Designing a minibinder against a CoA-binding domain-containing protein

The target is a CoA-binding domain-containing protein, and the sequence shown may be a single domain of it. The site is a patch of helices and loops that mixes charged and hydrophobic side chains.

Target sequence: MLEEAIQKKIWAVVGATNNKDKFGCKIYNRLVKAGYEVYPVNPGITEIDGAKCYASLAELPVTPQVVNVVVPTKIAVETVKSAAEKGTKIVWLQPGADKPEVVQAAEEAGLEVIQDCVLTRIFVKK

Starting design, a minibinder of 90 residues: QEVPFRFKPPPNSGVSERDLYESTLPRLMGEHDLSGMSMREGVAALEERRKANPGIVRTRQVIDGRTRRVRMTSEQLAEFLARMKELLNQ

In silico complex, binder last:
């Protein structure tokens, strides 16, 4: 559930970027600033703010407890399958990444699915 | 059940206006098959689609810690997109 996922410390953000006009930039930065251990995943990027960016979930050195998905539908479908293969149990589908076919693929892979937005649920301490 | 679209977050919710808008825009973009675009491109594309197809738009927002179905008139969508563009320029 939502509260369980928020308490997990190790996250991946598939769709993380340093492009400020991209939603994945907002999500990645919020989670980092809120104190999570965040692994950015984007095949087009090698580094974000001094942190290594991984080309795929398979390349991560750890199994993330939550995979946050902020990519277009076709990529999101493949992402949830990759998350299950990595051993992740929870996928968090951002607004725009949570079309029914993505939810269905995640459920068929045996994943717990969250359809919500980090920006309205996870806050940085003042 | 659908509730009216909300331009401002509830007081003391911890959600900023920007957070509300940045959680809403990508859902609108996804509903119009625009989710591969940048936020600025998405705003421009939604503006053009609104002009071509004025009418009620339905989406979702987080209101009072709950995700709710909301309806937007064409005028409300225009107002949302204009404000989103302003926020992106900050």
């Amino acid at each position: 559930m939502l509260e369980e996922a928020i308490q997990k410390k190790i996250w991946a953000v598939v769709g993380a970027t340093n492009n400020k006009d991209k939603f994945g930039c907002k999500i990645y930065n919020r989670l980092v600033k809120a104190g999570y251990e965040v692994y950015p995943v984007n095949p087009g990027i090698t580094e974000i703010d001094g942190a290594k960016c991984y080309a795929s979930l398979a390349e991560l050195p750890v199994t993330p407890q939550v995979v946050n998905v902020v990519v277009p539908t076709k990529i999101a479908v493949e992402t949830v399958k990759s998350a299950a293969e990595k051993g992740t149990k929870i996928v968090w589908l951002q607004p725009g990444a949570d079309k029914p076919e993505v939810v269905q693929a995640a459920e068929e892979a045996g994943l717990e699915v969250i359809q919500d937005c980090v920006l309205t649920r996870i806050f940085v301490k003042k | 059940q659908e509730v009216p679209f909300r331009f401002k977050p509830p007081p003391n919710s911890g959600v900023s206006e920007r957070d509300l808008y940045e959680s809403t825009l990508p859902r609108l973009m996804g509903e119009h098959d625009l989710s591969g675009m940048s936020m600025r491109e998405g705003v421009a594309a939604l503006e053009e689609r609104r002009k071509a197809n004025p009418g009620i738009v339905r989406t979702r927002q987080v209101i009072d810690g709950r995700t709710r179905r909301v309806r937007m008139t064409s005028e409300q969508l225009a107002e949302f997109l204009a404000r989103m563009k302003e926020l992106l320029n900050q």

All structures and binding effects described here are inferred by computation, not observed in experiments.

At the start, the binder's first helix lies against target F23, P95, C117 and L119 and forms salt bridges with target K26, R30 and D98. Its second helix begins beside target D21, while binder V15 and V62 rest on target T120. Every mutation is in the binder, and each mutant is made from and compared with the running best, initially the starting design.

1. What do R27H, in the first helix, and S38T, in a loop, do together? The mutant is predicted to bind more tightly and becomes the running best. Histidine keeps the arginine's contact with target P95 but gives up its salt bridge to target D98. Threonine preserves the hydrogen bond to target D21, and both it and binder M39 now touch target K22, which loses its hydrogen bond to the binder's G36 backbone. The added packing may outweigh the lost polar contacts, but neither mutation can be credited alone.

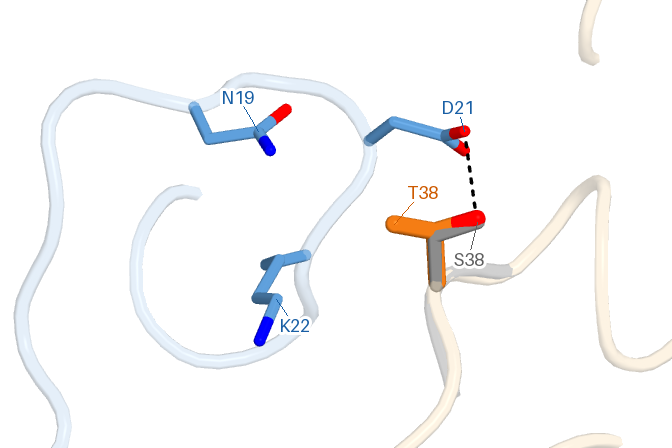
S38T is shown with the old side chain in gray, the new one in orange, and target N19, D21 and K22 in blue. Dashes in these pictures mark polar contacts in a single prediction; only those that persist from model to model count as bonds in the text.

2. How does the design fare with M39Y, in the second helix, and the loop mutation G65N? It scores about level with the running best, and neither is kept. Like methionine, tyrosine lies against target D21, F23 and K26 and holds the backbone hydrogen bond to D21, though it leaves target K22. Asparagine adds packing and another hydrogen bond to target R121. These effects may be small or may cancel.

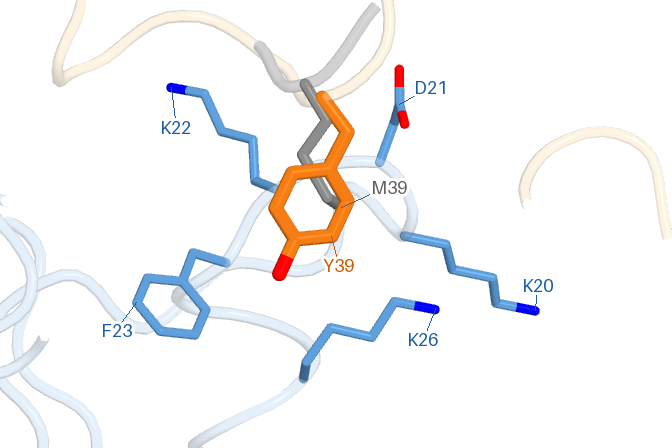
M39Y appears beside target D21, K22, F23 and K26.

3. What about G65A on its own? It is expected to reduce affinity and is dropped. The backbone hydrogen bond to target R121 survives, while binder M39 loses touch with target K22. The contacts explain little; perhaps this loop favors a backbone shape that alanine adopts less readily than glycine or asparagine.

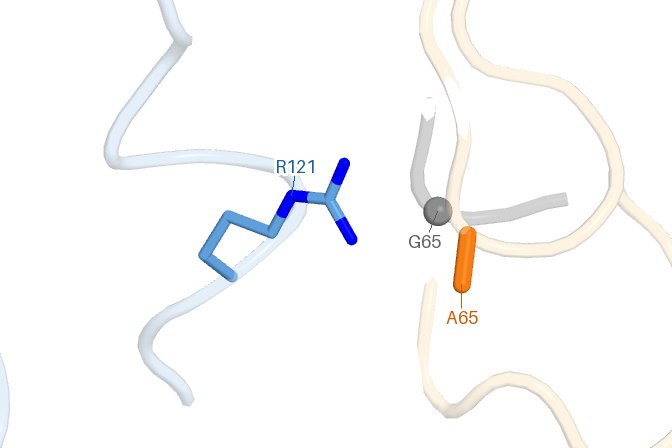
G65A is shown with target R121.

4. What follows from V62K and R66Y, in the first and second strands? This mutant scores below the running best and is set aside. Lysine trades valine's packing against target T120 for contact and a salt bridge with target D116. Tyrosine loses the arginine's glancing contact with target R121, and binder S35 no longer hydrogen-bonds to the target's G96 backbone. The new charge pair seems not to repay the losses, though either mutation could be responsible.

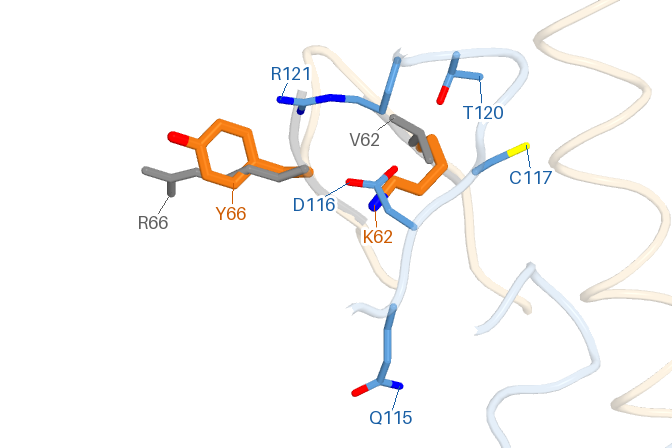
V62K and R66Y are drawn near target D116, T120 and R121.

5. Do P26F, in the first helix, and R66K, in the second strand, make a difference? Predicted binding is about the same, so the running best stands. Proline touches target F23 and P95, and the larger phenylalanine also reaches target I27, Q94 and C117. Lysine, like arginine, only grazes target R121, which gains contacts with binder V62 and T67. Meanwhile binder S35, M39 and R60 lose their links to target G96, K22 and D98, respectively, possibly offsetting the wider packing.

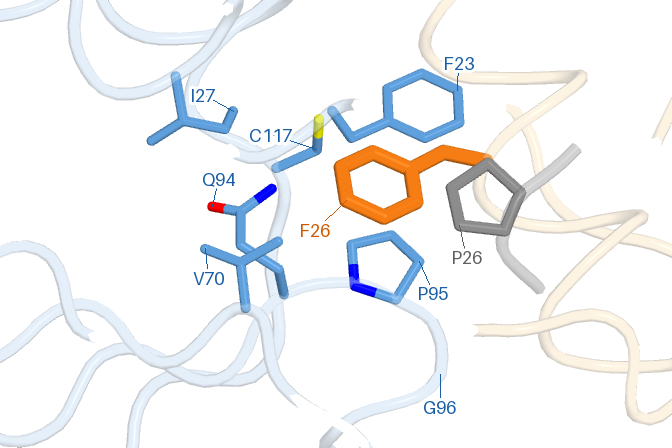
P26F sits among target F23, I27, Q94, P95 and C117.

6. And P26L, paired with the loop mutation G36Q? The pair is expected to leave affinity largely unchanged and is not kept. Leucine meets target F23 and P95 just as proline does, and binder position 36 still only skims target K22 and P72. Binder T67 gains a hydrogen bond to target R121, while binder S35 and M39 let go of target G96 and K22. Hydrophobic bulk alone appears to offer little here.

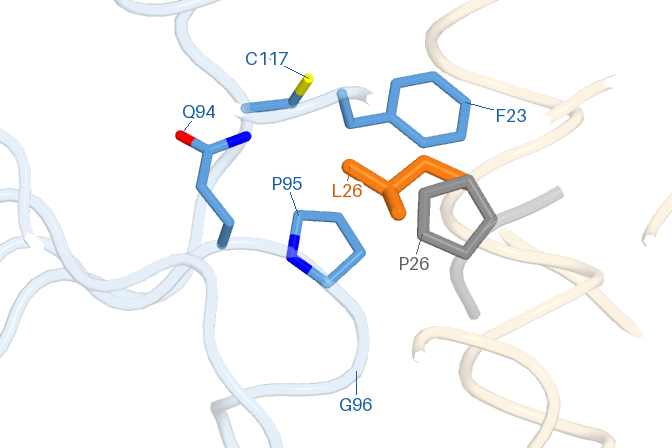
P26L is shown near target F23, Q94 and P95.

7. What does P26Q do alone? The mutant is expected to be a stronger binder and becomes the running best. Glutamine retains the packing against target F23 and P95 and adds a hydrogen bond to target Q94, although binder S35 loses its bond to the target's G96 backbone. The gain belongs to this mutation, plausibly because glutamine offers both a nonpolar stem for the rings and an amide for their polar neighbor.

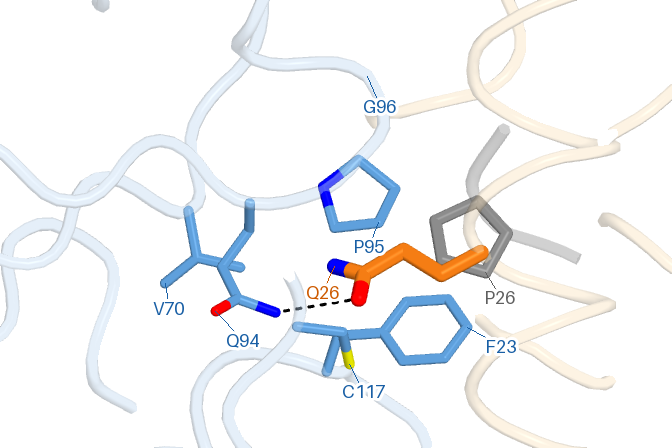
P26Q appears with target F23, Q94, P95 and G96.

8. What happens with Q26D and, in the second strand, T67W? The design is predicted to bind more weakly, and both are discarded. Aspartate still touches target F23 and P95, but its hydrogen bond goes to the target's G96 backbone instead of Q94. Tryptophan packs against target D116 and C117 and hydrogen-bonds to D116, which threonine scarcely reaches, and binder S35 regains its bond to target G96. A charge beside nonpolar rings may be costly, but the bulky tryptophan could also be at fault.

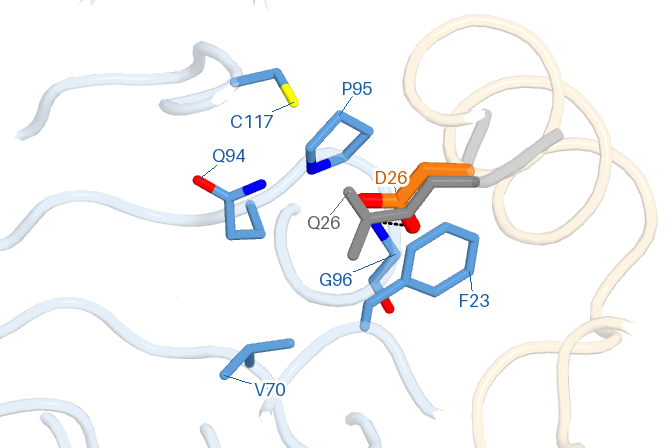
Q26D is drawn with target F23, Q94, P95 and G96.

9. How does the first strand respond to V62L? The mutant scores on a par with the running best, so valine stays. Leucine keeps the packing against target T120 and loses that against target R121. Taken with the V62K mutant, this suggests that a hydrophobic contact with T120 is the more useful part of this position's role.

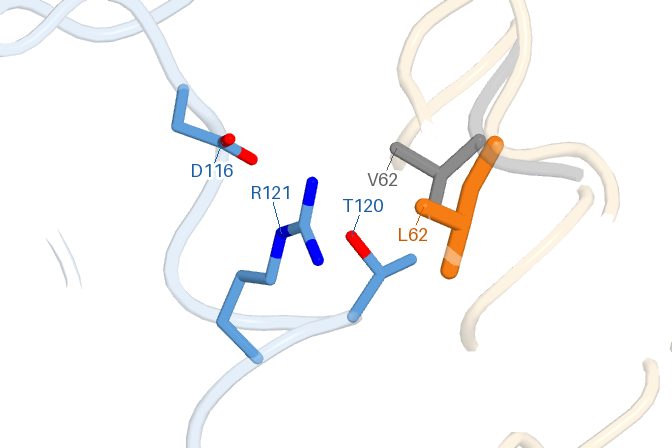
V62L lies near target D116, T120 and R121.

10. What is the effect of E22K and Q26I, both in the first helix? They are expected to reduce affinity sharply, and neither is kept. Binder position 22 loses its salt bridge to target K26 and instead puts a positive charge beside it, while gaining contact with target L119. Isoleucine touches target F23 and P95 but cannot make glutamine's hydrogen bond to target Q94, and binder M29 comes away from F23. Charge repulsion is a likely contributor, though it is not tested alone.

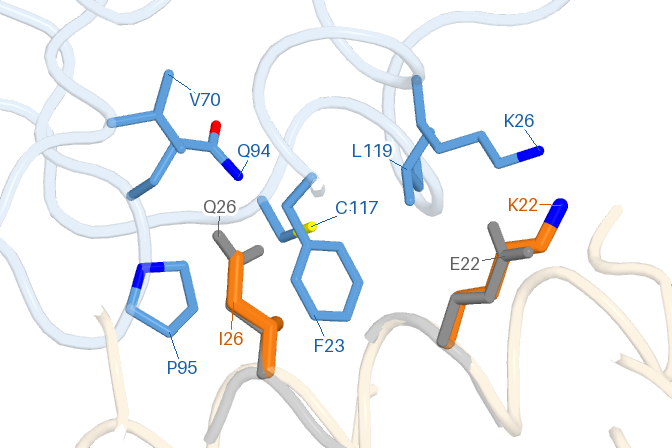
Binder mutations Q26I and E22K are shown with target F23, K26, Q94, P95 and L119.

11. Do the strand mutations V57Y and R66K change anything? The mutant scores about the same as the running best and is not adopted. Neither valine nor tyrosine at binder position 57 makes lasting contact with the target, and position 66 remains at the fringe of target R121. Both probably lie too far from the main interface for these changes to matter.

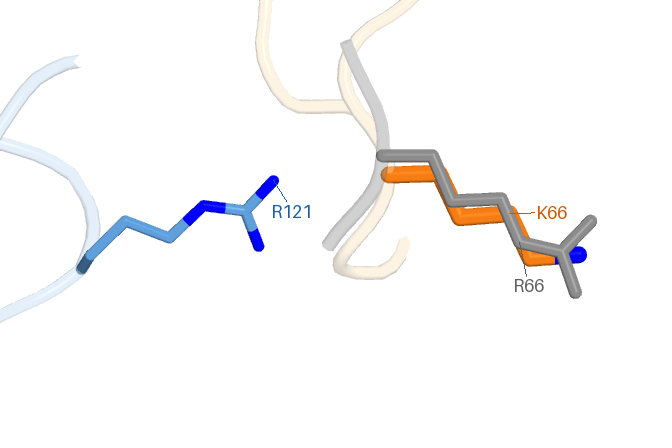
R66K appears beside target R121.

12. What comes of Q26M with R40K, in the second helix? This is expected to be an about equally strong binder, and the running best is retained. Methionine replaces the hydrogen bond to target Q94 with packing against Q94 and C117, while still meeting target F23 and P95. Lysine touches target D21 without the arginine's salt bridge. A flexible, unbranched side chain at binder position 26 may recover through fit what it loses in hydrogen bonding.

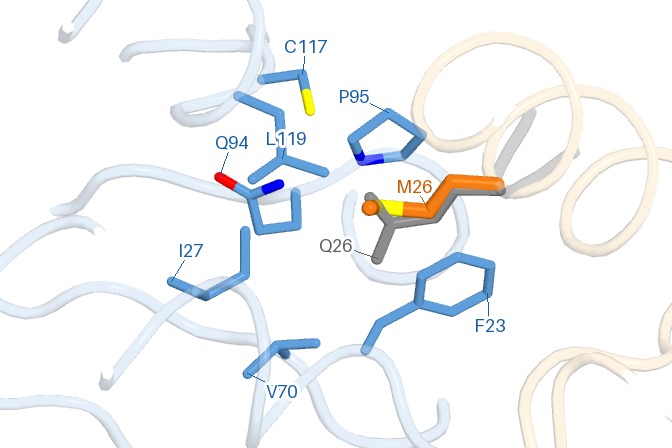
Q26M is surrounded by target F23, Q94, P95 and C117.

13. What about R40Y alone? Predicted affinity hardly moves, and arginine stays. Tyrosine gives up both the packing and the salt bridge with target D21 and finds no stable contact in return. That salt bridge therefore seems to contribute little, as is common for charge pairs exposed to water.

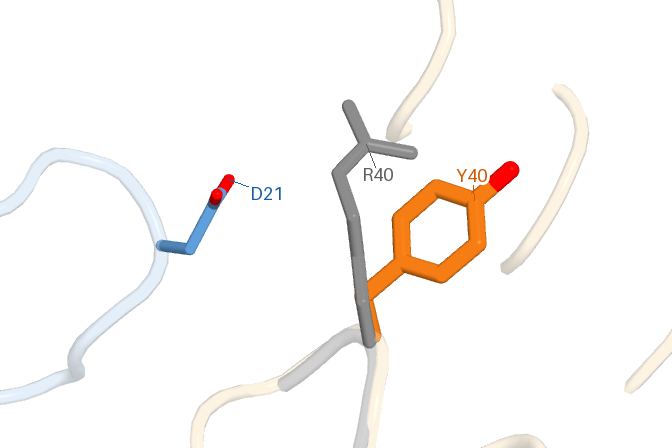
R40Y is drawn with target D21.

14. How does Q26M fare alongside the loop mutation G36D? The mutant scores roughly even with the running best and is not carried forward. Methionine again lies against target F23, Q94, P95 and C117 without the hydrogen bond, and aspartate, like glycine, only brushes target K22 and P72. This supports the inference that methionine can stand in for glutamine.

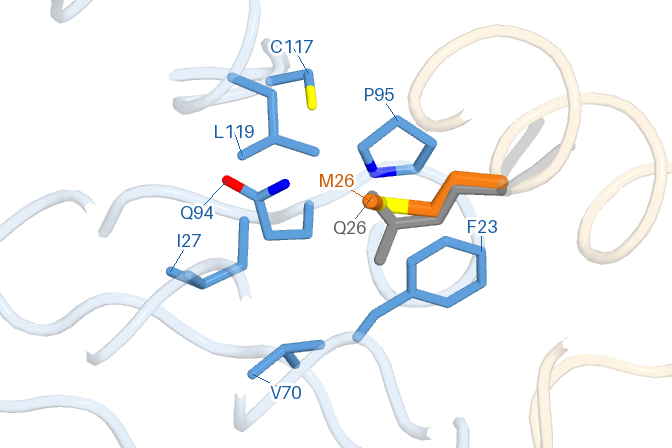
Q26M is shown near target F23, Q94, P95 and C117.

15. What does the loop mutation D33L do? It is predicted to bind about as tightly as the running best, which stays in place. The salt bridge to target K99 disappears and leucine makes no lasting contact, while binder S35 settles against target P72. Either the salt bridge is worth little or the new contact makes up for it.

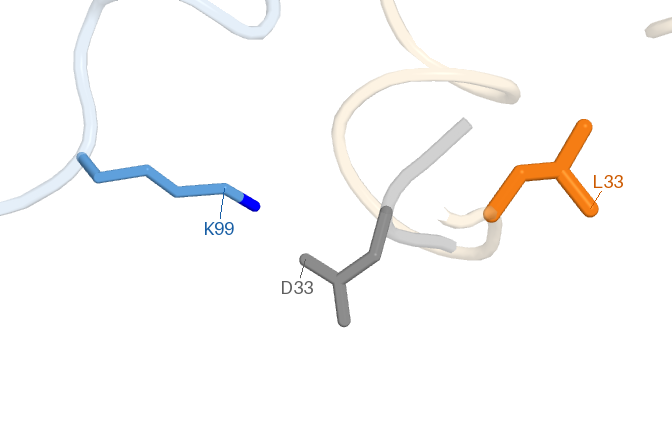
D33L appears with target K99.

16. What results from V15I, in a loop, and L20Y, in the first helix? Together they are expected to enhance affinity, giving a new running best. Isoleucine rests on target T120 and F123, as valine does, and binder position 20 has no persistent target contact before or after. The unchanged contacts do not explain the gain. Isoleucine may fill the space better, or tyrosine may steady the binder's own fold.

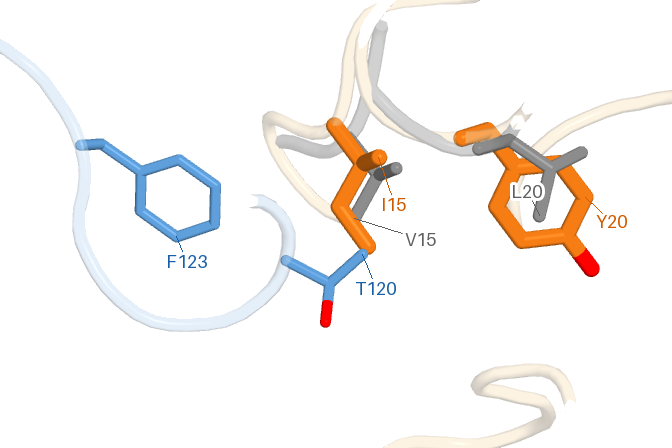
V15I and L20Y are shown with target T120 and F123.

17. What if I15R is combined with Q26M? The mutant scores far below the running best and is discarded. Arginine holds on to target F123 but loses T120. Methionine lacks the hydrogen bond to target Q94 and this time packs only against target F23 and P95, while binder D19 and S23 lose their packing with target L119 and C117. Since Q26M is tolerated in earlier mutants, suspicion falls on placing a charge at a hydrophobic contact, although I15R is not isolated.

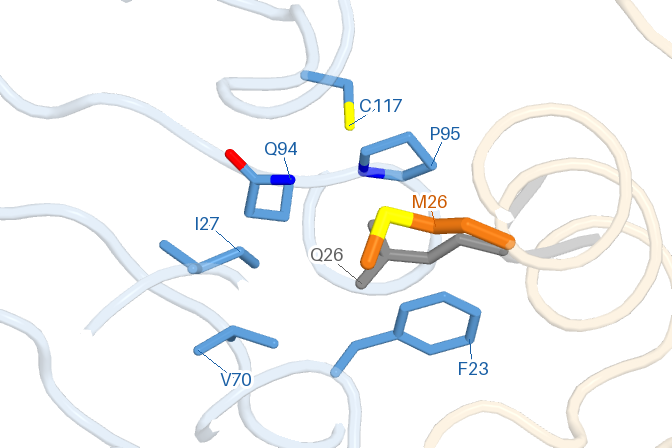
Q26M is drawn among target F23, Q94, P95 and C117.

18. How do Q26K and E31K, both in the first helix, turn out? The design is predicted to bind much more weakly, and neither is kept. Lysine at binder position 26 touches target F23 and P95 but loses the hydrogen bond to target Q94, and binder S23 parts from target C117. Binder position 31 stays at the edge of target K99, now with the same charge. Both a charge beside nonpolar rings and repulsion from K99 could contribute.

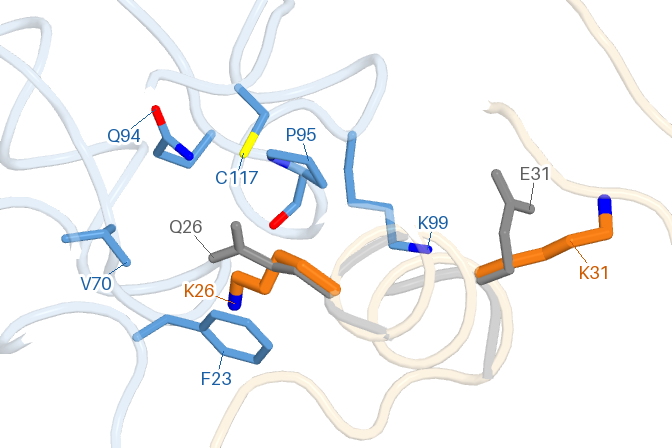
Q26K and E31K appear with target F23, Q94, P95, K99 and C117.

The best design overall is mutant 16, which carries V15I, L20Y, P26Q, R27H and S38T. It is predicted to bind far more tightly than the starting design, and its interface is modelled with confidence.

Final sequence: QEVPFRFKPPPNSGISERDYYESTLQHLMGEHDLSGMTMREGVAALEERRKANPGIVRTRQVIDGRTRRVRMTSEQLAEFLARMKELLNQ

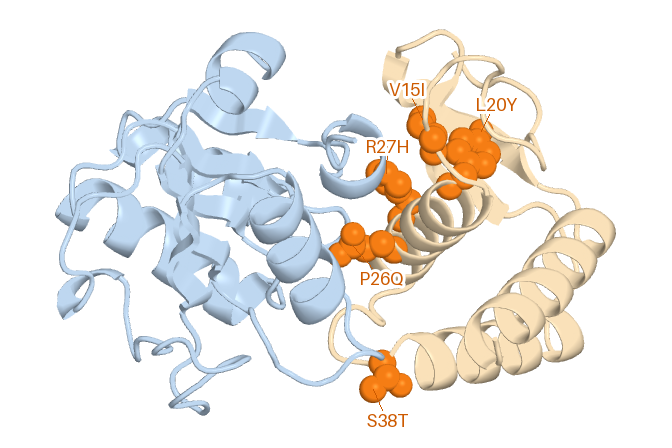
The final complex has the target in pale blue and the binder in pale orange, with side chains that differ from the start as orange spheres.

The predictions favor a binder whose first helix covers target F23 and P95, using binder L25, Q26, H27 and M29. The clearest preference is at binder position 26, for a long, unbranched, uncharged side chain. Glutamine packs there and hydrogen-bonds to target Q94, and methionine appears comparable. Mutants with phenylalanine or leucine only match proline, and those with aspartate, isoleucine or lysine score below glutamine, though each carries a second mutation.

Around that center, the favored design has aliphatic side chains at binder positions 15 and 62 against target T120, with position 15 also on target F123. Acidic binder residues 19 and 22 face target R30 and K26. Binder T38 and the M39 backbone hydrogen-bond to target D21, and the backbone of binder G65 to target R121. The salt bridges from binder positions 33 and 40 each seem dispensable.

The predictions argue against alanine at binder position 65. Less certainly, because the evidence comes from paired mutations, they also argue against either charge at binder position 26 and against positive charge at 15, 22, 31 or 62. All the largest predicted losses involve adding lysine or arginine to the binder, opposite a site already rich in both.